# Shaping a minibinder against flagellar protein FlbD

A proline near the start of a helix marks this site on the bacterial flagellar protein FlbD. Valines and charged residues follow along the helix, and an exposed strand lies beside it.

Target sequence: MILVTRLNGTKFYINAELIRTIESTPDTVITLVDDMKLVVKEAPEIIVERVVEYRRKVRAPFSGIDSLD

Starting minibinder, 80 residues: SEEAEAARAARRALRIIRSFIRMAADPRARRAGRRHRARVLFLLDGGWLLFTAEFDPKKARLTIDLRPISREEAERIMNQ

Folding the sequences together gives this model.
Amino acid sequence: MILVTRLNGTKFYINAELIRTIESTPDTVITLVDDMKLVVKEAPEIIVERVVEYRRKVRAPFSGIDSLD
Amino acid sequence: SEEAEAARAARRALRIIRSFIRMAADPRARRAGRRHRARVLFLLDGGWLLFTAEFDPKKARLTIDLRPISREEAERIMNQ
Repeated sequence: MILVTRLNGTKFYINAELIRTIESTPDTVITLVDDMKLVVKEAPEIIVERVVEYRRKVRAPFSGIDSLD
Repeated sequence: SEEAEAARAARRALRIIRSFIRMAADPRARRAGRRHRARVLFLLDGGWLLFTAEFDPKKARLTIDLRPISREEAERIMNQ
């Protein structure tokens, strides 16, 4: 579970495993696997940081980053 | 160590996000016009997770996809 904040200031927990996408233009919109959309106050990097922290007891044995030309 | 590599993967993903957010706020970067994509692969408790970030300069849009993938797909990505 990760804590997020609605635009009205109400805080709630979401299951990080249910997050499909995070979009920003510039509002942060989280789309869950059931296509539910949540607008939150947190910047996208904060959401990803909390997802990674939630799941960190699993190690990434290898990582790579590719730049699309 | 494996824990150090996971931490590096997480830091790399956060740097990508921050870079794309800066590009979205910068009109000069948007005028440059190139679409960017970066991927980070995590091994998590429930299996492999593919983090993909894409920045569309024309819409000033950052999109992050968190997709569970098979071990076979993860191995293909690592061997690119």

All structures and outcomes here are computed rather than measured, so read each binding effect as a prediction. Each trial alters the template, meaning the best design so far, and is compared with it.

## L43F

Does the L43F variant bind more tightly than the starting design? Yes, it is predicted to. In the binder's first strand, L43 only grazes target V58 and R59, and F43 makes no lasting contact. The binder shifts, however, and its E3 gains a salt bridge to target R56, so the benefit may be indirect. L43F is carried forward.

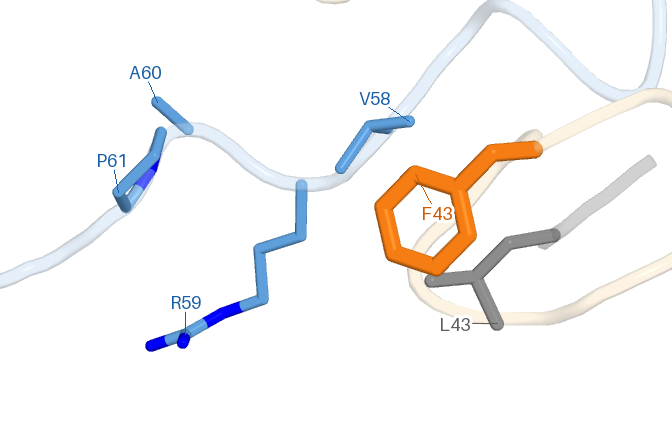
L43F near target V58 and R59, with the old side chain gray, the new one orange and target residues blue. Throughout, dashed lines are the polar contacts of just the one model drawn; the description keeps to bonds found in a majority of the models.

## D45N

What does D45N do to binding? It greatly strengthens predicted binding. This binder loop residue still rests against target V58 and now hydrogen-bonds to its backbone. Asparagine can donate a hydrogen bond where aspartate cannot, which probably outweighs the loss of binder E3's salt bridge. D45N joins the template.

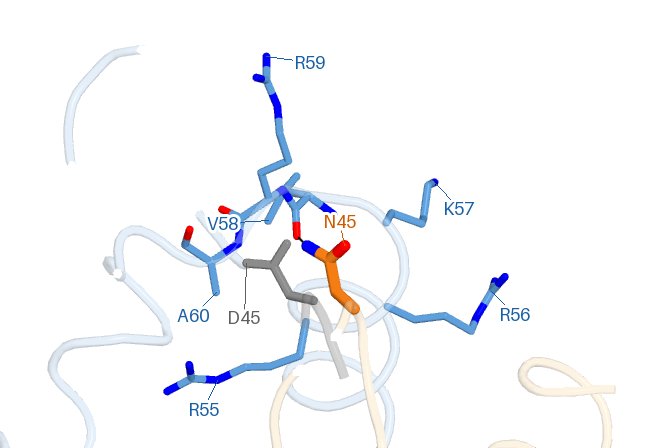
D45N beside target R55 through A60.

## I21R

Which direction does affinity move with I21R? Upward, in the model. On the binder's first helix, I21 touches target P44. Arginine keeps that contact and also reaches target E45, forming a salt bridge that likely explains the gain. I21R is kept.

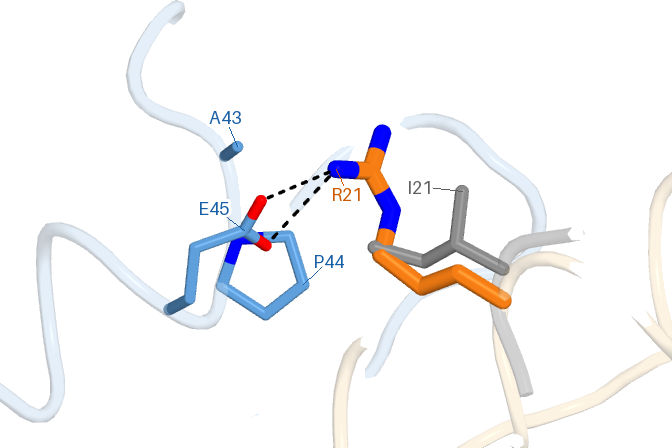
I21R with target A43, P44 and E45.

## R21I and L44F

Is binding better after R21I and L44F, or not? It is predicted to be worse. Isoleucine gives up the salt bridge to target E45, while F44, in the binder's first strand, retains target R55 and R56 but loses V52. Either loss could matter, and the template keeps R21 and L44.

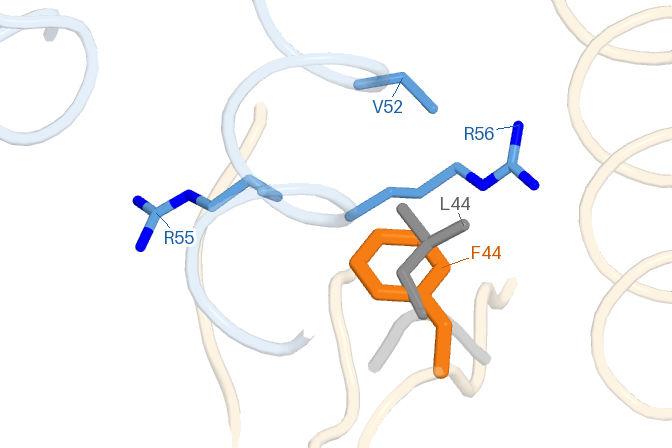
L44F with target V52, R55 and R56.

## I69V

Does the I69V variant bind more tightly than the template? No, about as tightly, by prediction. Binder loop residue I69 only brushes target F62, so valine's lack of a stable contact seems to cost little. I69 stays.

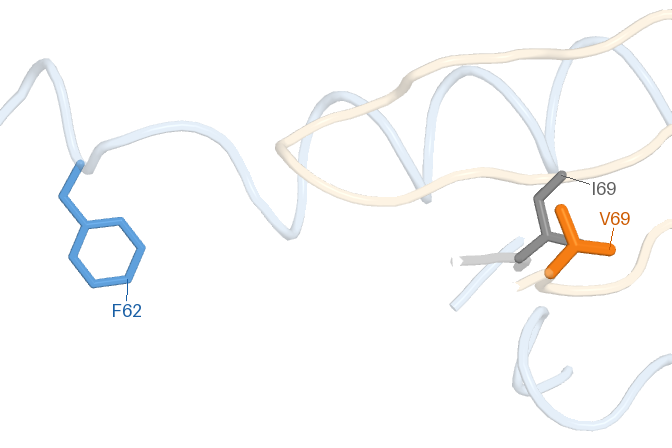
I69V near target F62.

## L44Y

What does L44Y do to binding? It weakens modelled binding. Binder L44 lies against target V52, R55 and R56, whereas tyrosine meets only R55. Binder N45 also loses its hydrogen bond to target V58, suggesting that the bulky ring disturbs the adjoining loop. L44 stays.

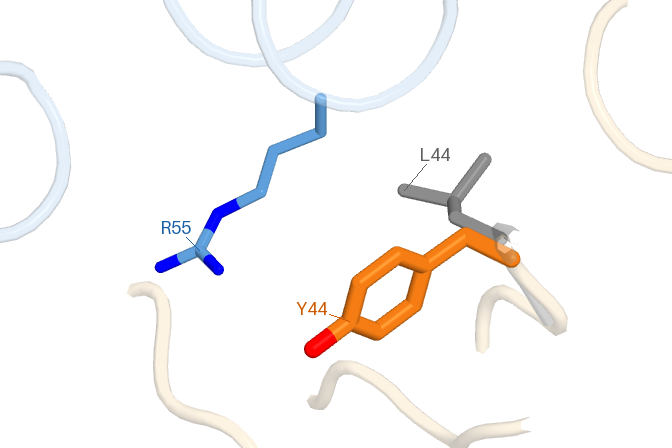
L44Y near target R55, with the old binder laid onto the new pose.

## L62Y

Which way does affinity move with L62Y? Downward, by prediction. In the binder's third strand, tyrosine preserves the backbone hydrogen bond to target S24 and the contact with P44, and also leans on S24. Despite new contacts farther along the strand, binder R21 loses its packing against target P44 and E45, and binder L66 leaves target V48. The ring may crowd this corner, and it is dropped.

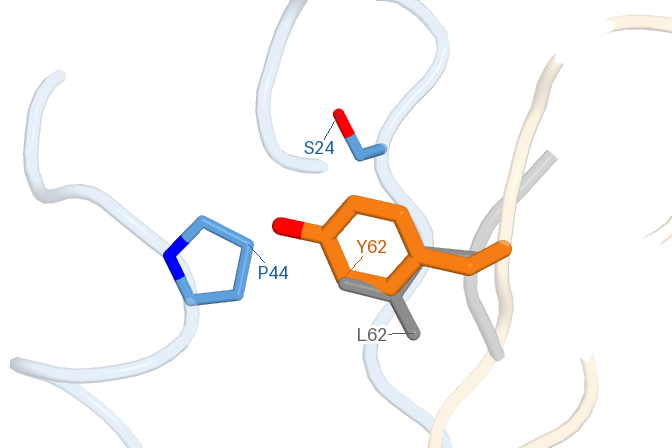
L62Y with target S24 and P44.

## N45D

Is binding better after N45D, or not? The computed binding is worse. Aspartate forms a salt bridge to target K57, but surrenders the packing against R56 and V58 and the hydrogen bond to V58's backbone. That bond appears more valuable than the charge pair, and N45 stays.

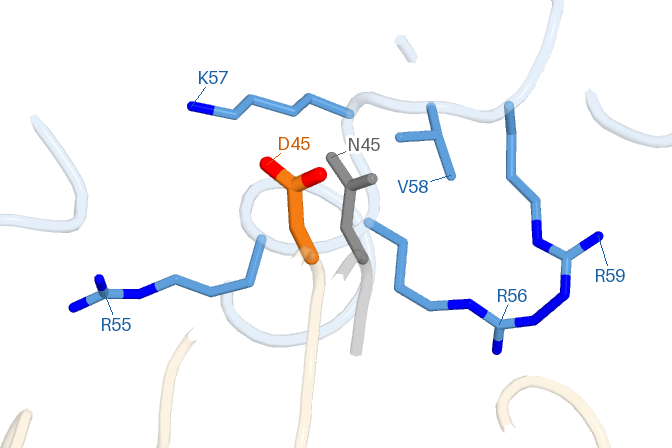
N45D beside target R55 through R59.

## I17R

Does the I17R variant bind more tightly than the template? No, it is predicted to bind far less tightly. Binder I17 nestles against target P44, E45 and V48. The variant cannot be placed reliably, so its contacts are unknown, but a long, charged side chain plausibly fits this snug spot poorly. I17 stays.

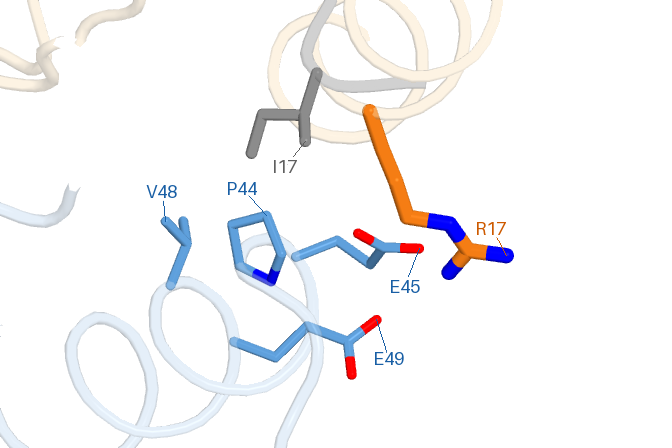
I17R laid onto the earlier design's pose, near target P44, E45, V48 and E49.

## I69W

What does I69W do to binding? It sharply weakens predicted binding. Isoleucine skims target F62, and tryptophan, like valine, finds no steady partner. The contacts do not explain this drop. The template is unchanged.

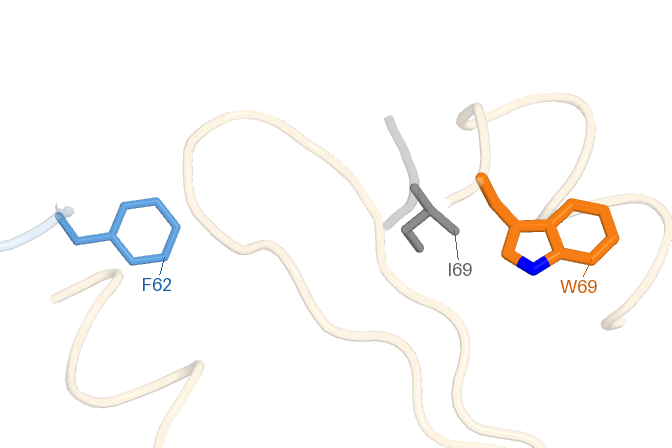
I69W near target F62.

## R21F

Which direction does affinity move with R21F? Steeply downward, in the model. Phenylalanine still touches target P44 but cannot form the salt bridge to E45. Isoleucine lacks that bridge too, so the ring's bulk may add a further penalty. R21 stays.

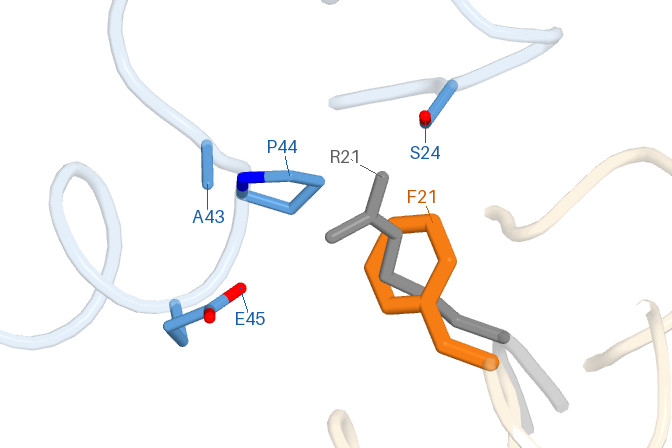
R21F with target S24, P44 and E45.

## P68D

Is binding better after P68D, or not? Predicted binding is essentially unchanged. This third-strand binder position exchanges packing against target P61 and F62 for a salt bridge to R55. Meanwhile, binder L66 gains a backbone hydrogen bond to target R20 and loses contact with V48. The trades seem to cancel, and P68 stays.

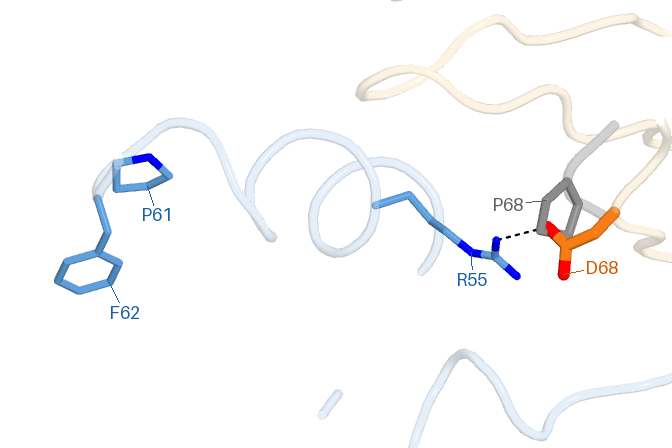
P68D with target R55, P61 and F62.

## L14N

Does the L14N variant bind more tightly than the template? No, the model has it binding about as tightly. On the binder's first helix, L14 lies across target E45 and E49, while asparagine scarcely reaches E45. That packing apparently contributes little. L14 stays.

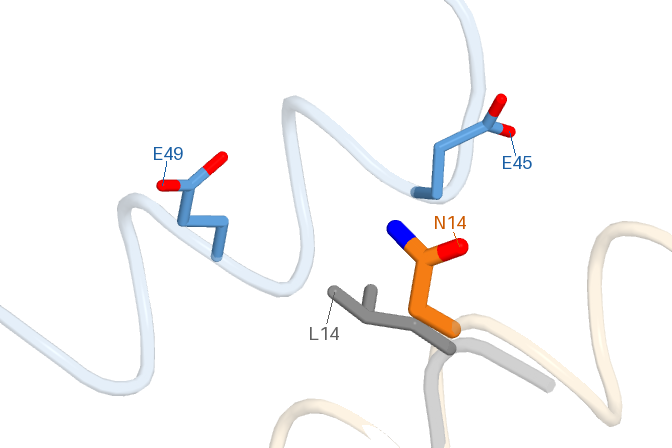
L14N with target E45 and E49.

## T63N

What does T63N do to binding? It weakens computed binding. Binder T63 sits against target E23, and asparagine hydrogen-bonds to it instead. Threonine's branched side chain favors strands, which may matter more than a hydrogen bond that competes with water. T63 stays.

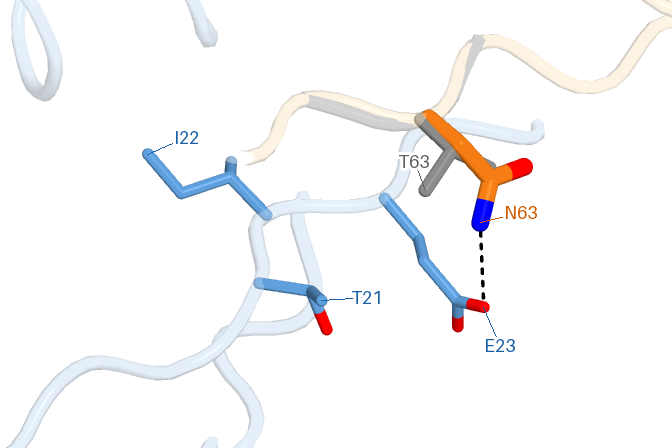
T63N beside target T21, I22 and E23.

## A10L and L62V

Which way does affinity move with A10L and L62V? Upward, by prediction. Binder A10 has no steady contact, but leucine reaches target E49 and V52. Binder V62 keeps the backbone bond to target S24 while losing P44, and binder R18 now touches target E45. The added helix packing is a plausible cause, although neither substitution is tested alone. Both join the template.

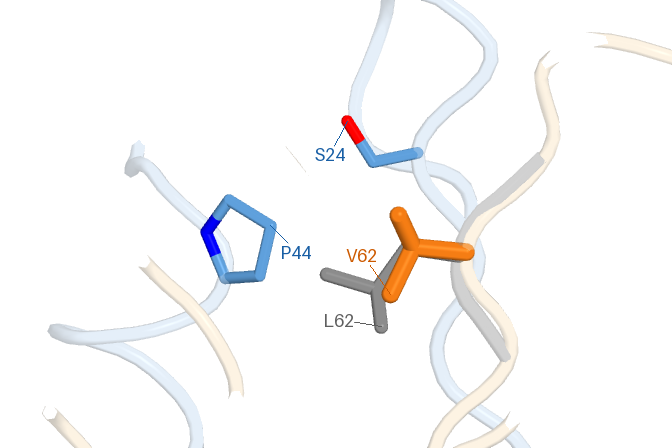
L62V with target S24 and P44.

## R21K

Is binding better after R21K, or not? It is expected to be about the same. Lysine loses contact with target P44 but preserves the salt bridge to E45, suggesting that positive charge is the main requirement here. R21 stays.

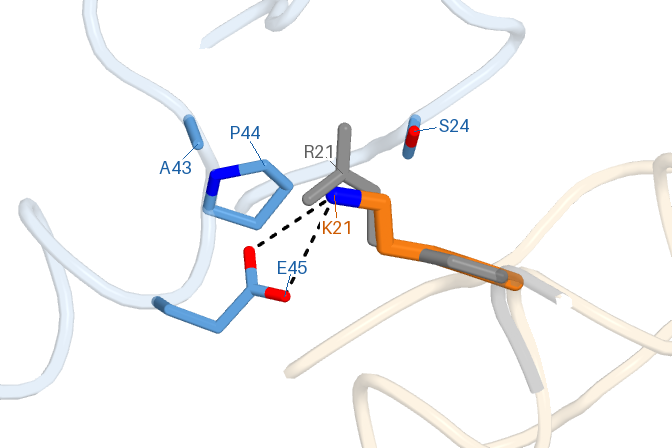
R21K with target S24, P44 and E45.

## I17V

Does the I17V variant bind more tightly than the template? No, predicted binding holds steady. Valine keeps target E45 but loses V48, which binder L14 now touches. A smaller nonpolar residue seems tolerable, perhaps because its neighbor compensates. I17 stays.

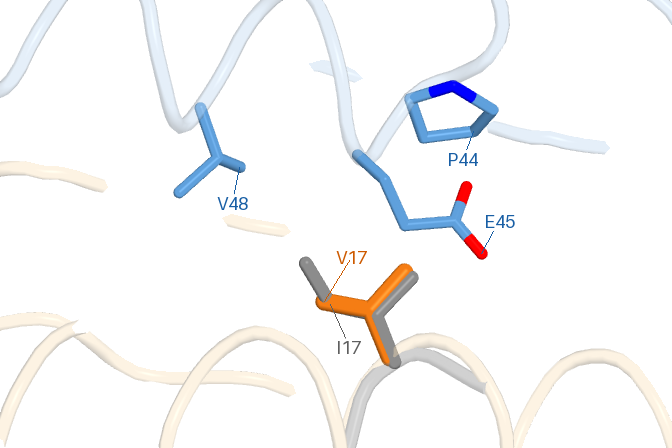
I17V with target P44, E45 and V48.

## N45W and V62S

What do N45W and V62S do to binding? They greatly weaken it in the model. Tryptophan lies against target R59, A60 and P61, forfeiting the hydrogen bonds that N45 makes in this template to the backbone of R56 and V58. Serine retains the backbone bond to target S24. Binder L44 also loses target R55 and R56, and binder T63 loses target T21. The lost hydrogen bonds may contribute, but the substitutions' effects cannot be separated. Neither is kept.

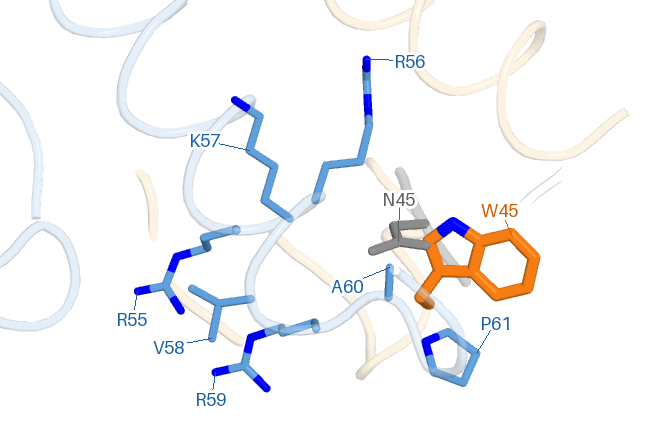
N45W beside target R55 through P61.

## What FlbD wants from a binder

The best design carries A10L, I21R, L43F, D45N and L62V. It is predicted to bind far better than the starting design, and its interface is modelled with confidence.

Final sequence: SEEAEAARALRRALRIIRSFRRMAADPRARRAGRRHRARVLFFLNGGWLLFTAEFDPKKARVTIDLRPISREEAERIMNQ

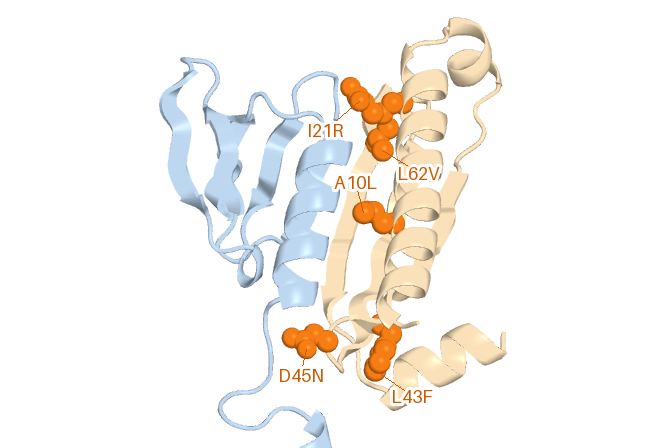
The final complex, with the target pale blue, the binder pale orange and side chains that differ from the start as orange spheres.

The predictions favor asparagine at binder position 45, bonding to the target backbone around V58, and arginine or lysine at 21, pairing with target E45. They also favor moderately sized nonpolar side chains against the target helix: isoleucine or valine at 17, leucine at 44, and leucine at 10 together with valine at 62. Binder positions 62 and 64 pair backbone to backbone with target S24 and I22, with threonine preferred over asparagine between them.

The same predictions argue against aromatic rings at binder positions 21, 44 and 62, arginine at 17, aspartate at 45 and, for reasons the contacts leave open, tryptophan at 69.